User: The target is an archaeal ribosomal RNA large subunit methyltransferase E. Where does this nanobody sit on it?

Target: MQERKRDQYYRLAKIKGYRSRAAYKLKQASKTYNLIREGQRVVDLGASPGGWLQVAREIVGPEGLVLGLDIKPISPIPFPNVHLIEADIYDPEIEKKILNELRGFADVLLSDLSPQIIGAWDVDHARQIDLARRAIAIAKNVLRPRGNALIKMFHGPELKGLQEEAGKMFFRSRLYKPQASRPESSEIYFLGLGLRNWVAKEREGMEGQAEDEDGKNRDVTVE

Starting nanobody: EVQLLESGGGEVQPGGSLRLSCAASGFTISNSPMSWYRQAPGKQREWVSTIFLSGSTIYAESVKGRFTISRDNAKNTLYLQMSSLRAEDTAVYYCARVRALGRIGSVSGVAVWGQGTLVTVKP

A model of the two together, with the target as the first chain:
């Protein structure tokens, strides 16, 4: 209890009215890498309690759109362009729900998903990696060409492989540790800047091949 | 609609083997962690094994070395190969899809349950 009150970013979050210190992780990443811009459509996976939603809304302004998803309820953010869905990212319909709610592809995908730690290192790491893999798969299907992603990962034996796999999808990518992260934390973020066009082309080719219907499918009609 | 349908249960002698199957519909089994649970008569439902998206597997201590979880993505089917069966393995076995932030091994961490298949190991 007292340790959280002495944390610099915890204190700043309370002063600025952010719901959590995690808000500063996104603020720092966006400032450094121009991750989010005014008017954009942003989806946040694992958005509870909503600190990243607050930051995203500040940046995109009234003309953008912010979508938060979490299994846990999120207290409403009082702007009409912040939408909230109670959803599980393993839901097989999650990509369709995202595209429908945004009325198109996302400009930015954010994921701060973390499982509850049970103390068995191999199990905890496998859970962390599985959540990150799912977030990357969602990004592949909902991000527009040249869209950006910020996805929580953790140091461990599978990180390198996952980073390499995800990095192929973007023009630029790196691992990023925010200054707002605790120094002793093993959390790390995958930053993907500019989704490559071949990802979107592969998506369209698979839809066309699988449908073989009227030929009326377009990105704007994506489920 | 997401559905899980278990099969392959039955009666078996001690030391025997059985293979349980769980046919999934409404989702792709490789897109979420999948688990087996079991419930012996008069007991709480307990975790048996989990397979992760990566293919990594974990087992309850009581079944380690005797049970193997696997999946066939082409058939969208989860398996539990059971060998060296004992009387205490008698239970209804359930296939389960794990919730994204659910604790592995917790009943509350399960998003979808199958209807179960009974395994009876004769005394």
């Amino acid at each position: 209890m007292q340790e959280r009150k002495r944390d610099q970013y915890y204190r700043l979050a309370k002063i600025k009215g952010y719901r959590s210190r995690a808000a500063y992780k996104l603020k720092q990443a966006s400032k450094t890498y121009n991750l989010i811009r005014e008017g954009q459509r942003v989806v946040d996976l694992g958005a509870s309690p909503g600190g990243w939603l607050q930051v995203a809304r500040e940046i995109v302004g009234p003309e953008g759109l912010v979508l938060g998803l979490d299994i846990k309820p999120i207290s409403p953010i009082p702007f009409p362009n912040v939408h909230l869905i109670e959803a599980d990212i393993y839901d097989p319909e999650i990509e369709k729900k995202i595209l429908n709610e945004l009325r198109g592809f996302a400009d930015v995908l954010l994921s701060d998903l973390s499982p509850q730690i049970i103390g068995a290192w191999d199990v905890d790491h496998a859970r962390q990696i599985d959540l990150a893999r799912r977030a990357i798969a969602i990004a592949k299907n909902v991000l527009r060409p040249r869209g950006n992603a910020l996805i929580k990962m953790f140091h461990g034996p599978e990180l390198k492989g996952l980073q390499e796999e995800a990095g192929k999808m973007f023009f630029r990518s790196r691992l990023y540790k925010p200054q707002a992260s605790r120094p002793e934390s093993s959390e790390i973020y995958f930053l993907g800047l500019g989704l490559r066009n071949w990802v979107a082309k592969e998506r369209e080719g698979m839809e066309g091949q699988a449908e073989d219907e009227d030929g009326k499918n377009r990105d704007v009609t994506v489920e | 609609e997401v559905q899980l349908l278990e099969s392959g249960g039955g009666e078996v002698q001690p030391g025997g083997s059985l293979r349980l199957s769980c046919a999934a519909s409404g989702f792709t089994i490789s897109n979420s962690p999948m688990s087996w649970y079991r419930q012996a008569p008069g007991k709480q439902r307990e975790w048996v094994s989990t397979i992760f998206l990566s293919g990594s597997t974990i087992y309850a201590e009581s079944v380690k070395g005797r049970f193997t979880i696997s999946r066939d993505n082409a058939k969208n089917t989860l398996y539990l190969q059971m060998s060296s069966l004992r009387a205490e393995d008698t239970a209804v076995y359930y296939c389960a899809r794990v919730r994204a932030l659910g604790r592995i091994g917790s009943v509350s961490g399960v998003a979808v349950w199958g209807q179960g298949t009974l395994v009876t190991v004769k005394p």

Model: It covers the target's helix from Asp122 to Arg134 and nearby loops bearing Ile71, Asp88 and Tyr90. Numbering is sequential along each chain, not an antibody scheme. All structures and binding outcomes here are predictions, untested by experiment. The starting nanobody is our first reference.

User: Take nanobody asparagine 31 to tryptophan and serine 56 to tyrosine. Asn31 grazes target Tyr90 and Arg134, and Ser56 grazes Glu158. True or false: the mutant no longer binds as well as the reference.

Model: True, it is predicted to bind less well, so the reference stays. No reliable pose emerges; these peripheral positions may not accommodate both large rings.

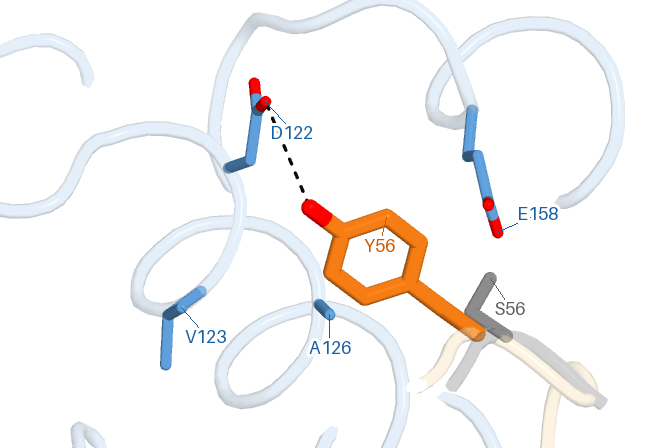
Serine 56 to tyrosine, old side chain gray and new orange, with target Asp122, Val123, Ala126 and Glu158 in blue. Throughout, dashed lines are the polar contacts of just the one model drawn; the description keeps to bonds found in a majority of the models.

User: Which way does affinity move with serine 32 to alanine and isoleucine 58 to phenylalanine? Ser32 rests against target Tyr90, and Ile58 against Val123.

Model: Upward, in the prediction, and this mutant becomes the reference. Ala32 keeps the Tyr90 contact, while Phe58 in CDR2 spans target Asp122, Val123 and Ala126. The broader ring probably buries more of the helix, though either substitution could contribute.

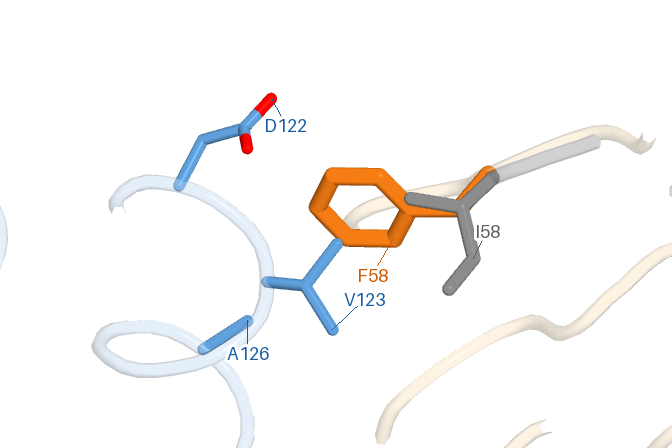
Isoleucine 58 to phenylalanine, with target Asp122, Val123 and Ala126.

User: What is the net effect of arginine 99 to aspartate and glycine 102 to glutamate? Arg99 brushes target Asp88 and Tyr90, and Gly102's backbone hydrogen-bonds to Arg127.

Model: A large predicted loss in binding, with no dependable pose. Neither is kept. CDR3 may need glycine's small size and flexibility, or may tolerate two new negative charges poorly.

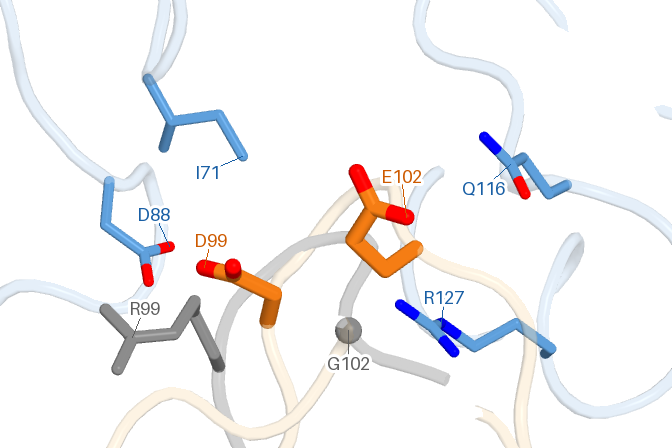
Arginine 99 to aspartate and glycine 102 to glutamate, with target Ile71, Asp88, Gln116 and Arg127.

User: Take leucine 101 to threonine and arginine 103 to proline. Leu101 contacts target Ile71, Pro115 and Leu131; Arg103 skims Ile118 and Arg127. True or false: the mutant no longer binds as well as the reference.

Model: False; it is predicted to bind better and becomes the reference. Thr101 meets target Ser114 and Leu131 and forms a backbone-to-backbone hydrogen bond with Gln116, which Pro103 also touches. Nanobody Phe52 gains contact with Val123, and Arg99's backbone bonds to Arg127. Proline's rigidity and threonine's smaller size may together seat CDR3 more closely.

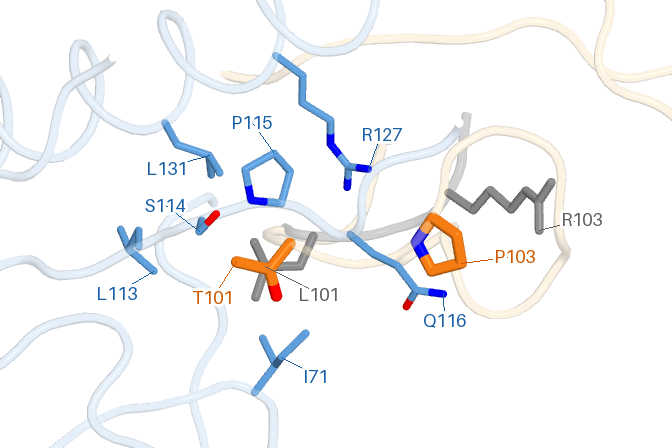
Leucine 101 to threonine and arginine 103 to proline, with target Ser114, Pro115, Gln116 and Leu131.

User: Which way does affinity move with arginine 99 to tyrosine and threonine 101 to leucine? Arg99 now engages target Ile71 and Arg127, and Thr101 engages Ser114, Gln116 and Leu131.

Model: Sharply downward, as modelled, so the reference stands. Tyr99 only grazes target Asp88 and Tyr90. Leu101 touches Pro115 and Leu131, but the Gln116 bond disappears, as does Pro103's contact there. CDR3 seems to settle less snugly.

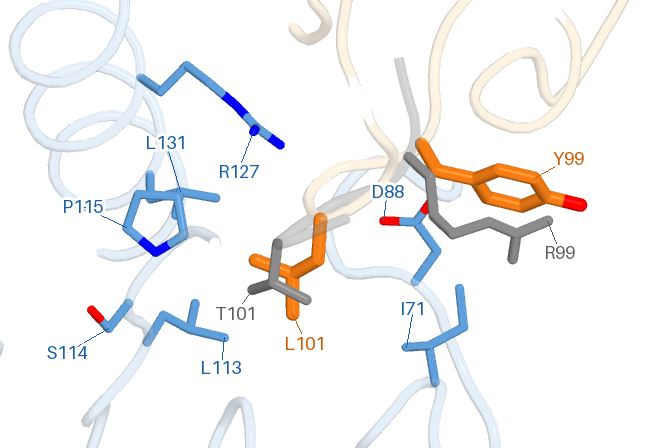
Arginine 99 to tyrosine and threonine 101 to leucine, with target Ile71, Asp88, Pro115 and Leu131.

User: What is the net effect of alanine 32 to serine with threonine 101 to leucine? Ala32 lies against target Tyr90, and Thr101 by Ser114, Gln116 and Leu131.

Model: A large computed loss, so neither is kept. Ser32 still meets Tyr90. Leu101 contacts target Ile71, Leu113 and Leu131 and bonds to Arg127 through its backbone. However, CDR3 loses its Gln116 contacts and Arg99's backbone bond, and the new hydrophobic contacts apparently cannot compensate.

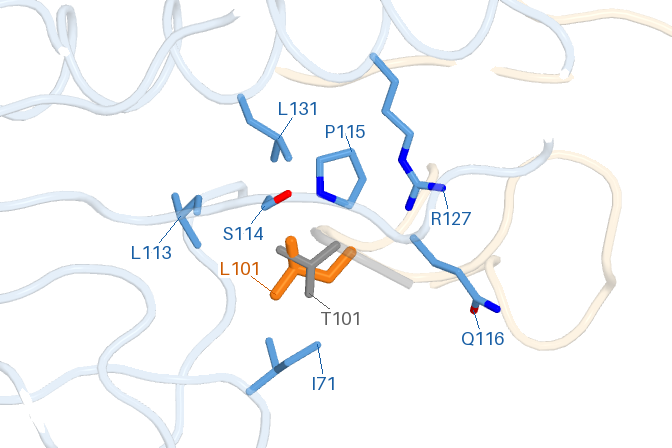
Threonine 101 to leucine, with target Ile71, Leu113, Gln116 and Leu131.

User: Take phenylalanine 27 to isoleucine and arginine 99 to glutamate. Phe27 rests on target Pro92; Arg99 engages Ile71 and Arg127. True or false: the mutant no longer binds as well as the reference.

Model: False; predicted binding is about equal, and the reference stays. Glu99 keeps both interactions, suggesting that positive charge is dispensable there. Ile27 only skims the target and Thr101 loses packing, perhaps offset by gains including a salt bridge from nanobody Arg97 to target Asp88.

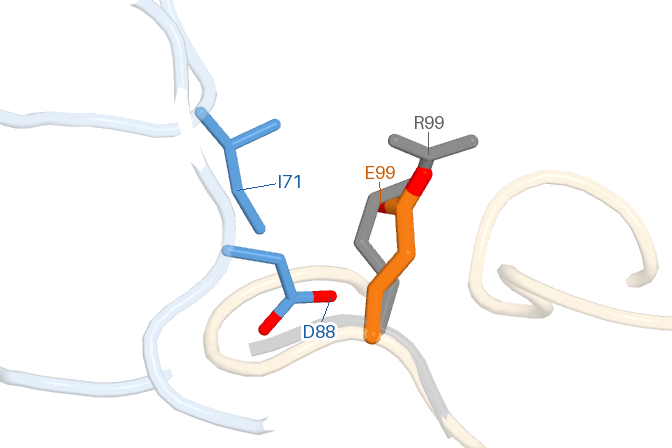
Arginine 99 to glutamate, with target Ile71 and Asp88.

User: Which way does affinity move with proline 33 to isoleucine and arginine 99 to tyrosine? Pro33 sits against target Tyr90, and Arg99 by Ile71 and Arg127.

Model: Steeply downward in the prediction, without a trustworthy pose, so both are dropped. Losing proline may reshape CDR1, and tyrosine may fit CDR3 poorly; their effects cannot be separated.

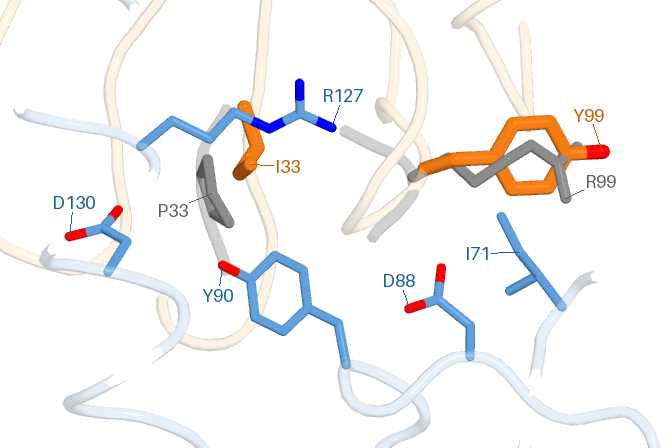
Proline 33 to isoleucine and arginine 99 to tyrosine, with target Ile71, Asp88, Tyr90 and Arg127.

User: What is the net effect of alanine 32 to tryptophan and proline 103 to glutamine? The old residues touch target Tyr90 and Gln116, respectively.

Model: A large predicted loss, leaving the reference unchanged. The pose is uncertain, but tryptophan could crowd Tyr90, and glutamine could loosen a turn that proline constrains.

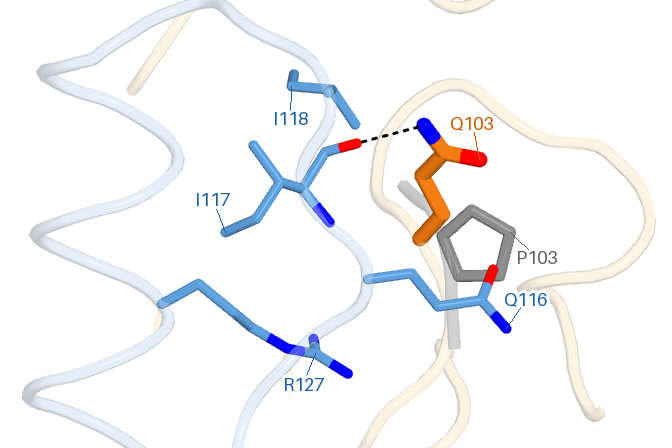
Proline 103 to glutamine, with target Gln116, Ile117, Ile118 and Arg127.

User: Take isoleucine 104 to lysine and alanine 111 to histidine. Ile104 leans on target Arg127; Ala111 just reaches Asp88. True or false: the mutant no longer binds as well as the reference.

Model: True, it is expected to bind far less well and is set aside. No reliable pose shows why, though lysine beside Arg127 would bring like charges together.

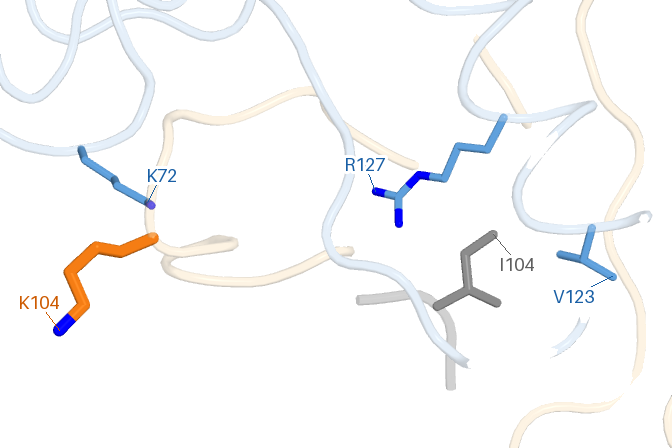
Isoleucine 104 to lysine, overlaid on the reference's pose, with target Lys72, Val123 and Arg127.

User: Which way does affinity move with phenylalanine 52 to threonine and threonine 101 to isoleucine? Phe52 covers target Val123, Ala126, Arg127 and Asp130; Thr101 meets Ser114, Gln116 and Leu131.

Model: Far downward, as computed, so neither carries forward. Thr52 retains only target Asp130, and Ile101 touches only Ile71. The grip on both helix and loop probably suffers.

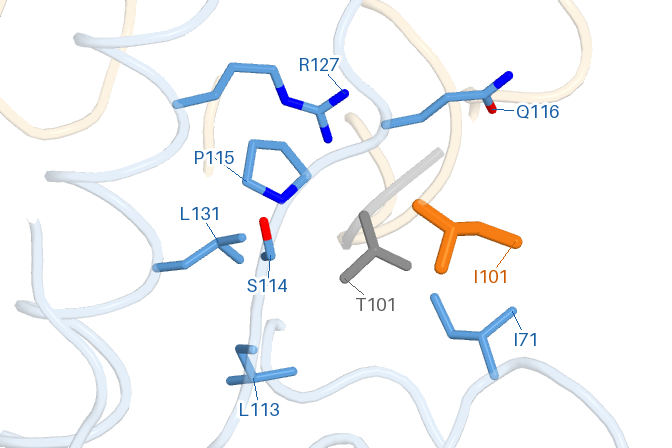
Threonine 101 to isoleucine, with target Ile71, Ser114, Gln116 and Leu131.

User: What is the net effect of asparagine 31 to leucine and proline 103 to serine? Asn31 brushes target Tyr90 and Arg134; Pro103 rests on Gln116.

Model: A net loss in predicted binding, so the reference holds. Leu31 remains peripheral, Ser103 merely skims target Gln116 and Arg127, and nanobody Phe52 loses Val123. A more flexible CDR3 is a plausible cause.

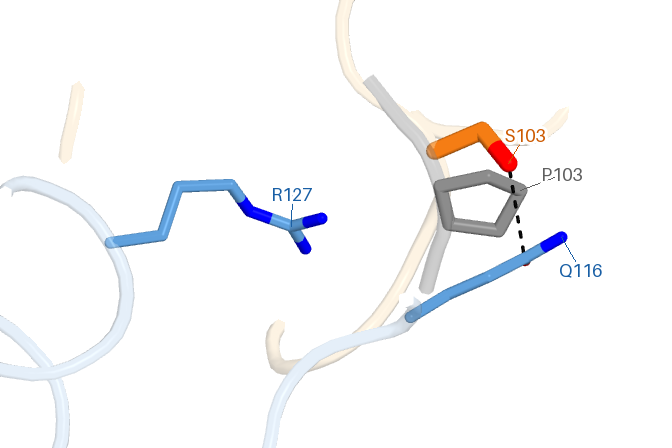
Proline 103 to serine, with target Gln116 and Arg127.

User: Take phenylalanine 58 to valine and threonine 101 to leucine. Phe58 spans target Asp122, Val123 and Ala126; Thr101 meets Ser114, Gln116 and Leu131. True or false: the mutant no longer binds as well as the reference.

Model: True, modelled binding is far weaker, and both are dropped. Val58 reaches only Val123. Leu101 contacts target Ile71, Leu113 and Leu131, while nanobody Arg99 and Pro103 lose their contacts. Reduced helix coverage likely compounds a disturbed CDR3.

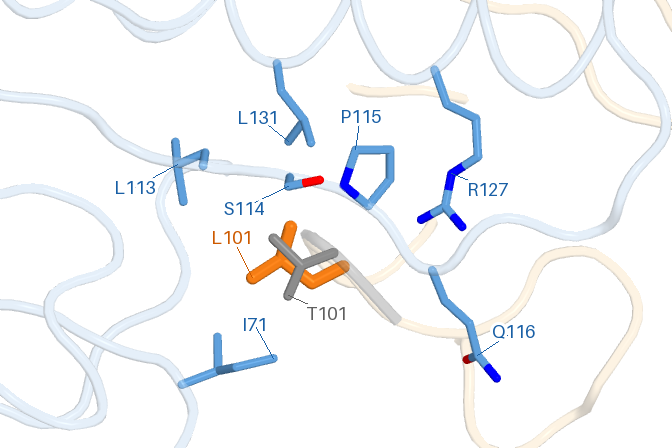
Threonine 101 to leucine, with target Ile71, Leu113, Gln116 and Leu131.

User: Which way does affinity move with serine 54 to threonine and isoleucine 104 to phenylalanine? Ser54 lightly touches target Asp130 and Glu158; Ile104 leans on Arg127.

Model: Upward, by prediction, making this mutant the reference. Thr54 meets target Arg133, and Phe104 covers Val123 and Arg127. The added methyl and ring may bury enough helix to outweigh losing Phe52's contact with Val123, Thr101's with Ser114, and Arg99's backbone bond.

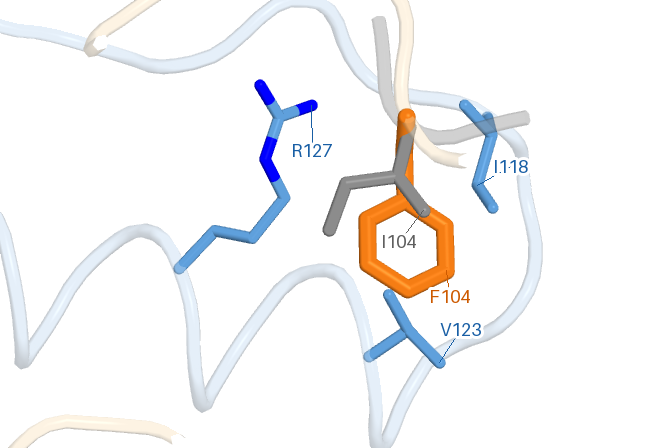
Isoleucine 104 to phenylalanine, with target Ile118, Val123 and Arg127.

User: What is the net effect of leucine 53 to arginine and phenylalanine 58 to arginine? Leu53 contacts target Asp130 and Arg133, its backbone bonding to Asp130; Phe58 spans Asp122, Val123 and Ala126.

Model: A large predicted loss, with no credible pose, so neither is kept. The arginines probably sacrifice hydrophobic packing, and target Arg133 may repel Arg53.

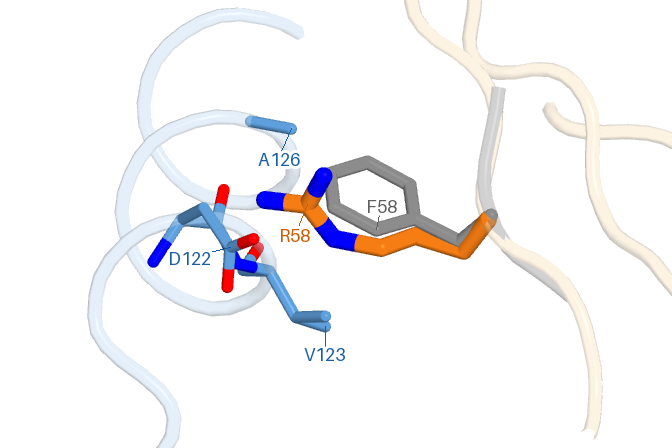
Phenylalanine 58 to arginine, overlaid on the reference's pose, with target Asp122, Val123 and Ala126.

User: Which design ranks highest overall?

Model: The current reference, carrying Ala32, Thr54, Phe58, Thr101, Pro103 and Phe104. It has a confidently modelled interface and is predicted to bind far better than the start.

Its sequence: EVQLLESGGGEVQPGGSLRLSCAASGFTISNAPMSWYRQAPGKQREWVSTIFLTGSTFYAESVKGRFTISRDNAKNTLYLQMSSLRAEDTAVYYCARVRATGPFGSVSGVAVWGQGTLVTVKP

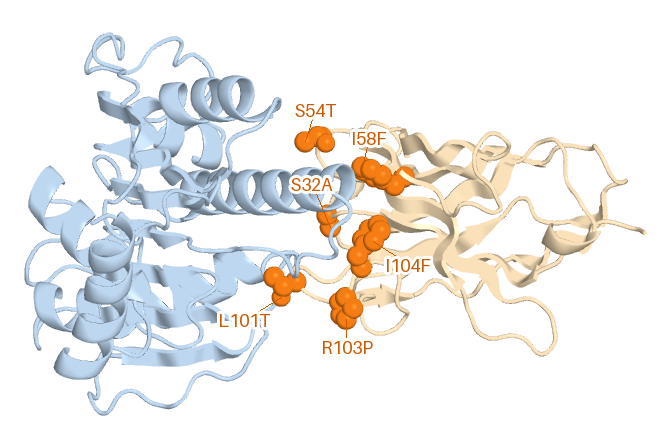
The final complex, target pale blue and nanobody pale orange, with side chains that differ from the start as orange spheres.

User: What does this target want from a binder?

Model: The predictions favor aromatic rings at nanobody positions 52, 58 and 104 along the target helix, with Leu53 and Thr54 beside its Arg133. They favor compact Ala32, Pro33 and Ala100 around target Tyr90, and a CDR3 turn of Thr101, Gly102 and Pro103. Backbone hydrogen bonds tie Ala100 and Gly102 to target Asp88 and Arg127, while position 99 accepts arginine or glutamate.

Because substitutions come in pairs, individual blame is inferred. Still, the predictions argue against bulk at nanobody positions 31 and 32, smaller residues at 52 or 58, tyrosine at 99, leucine or isoleucine at 101, replacing either Pro33 or Pro103, and charges at 53, 58, 102 or 104.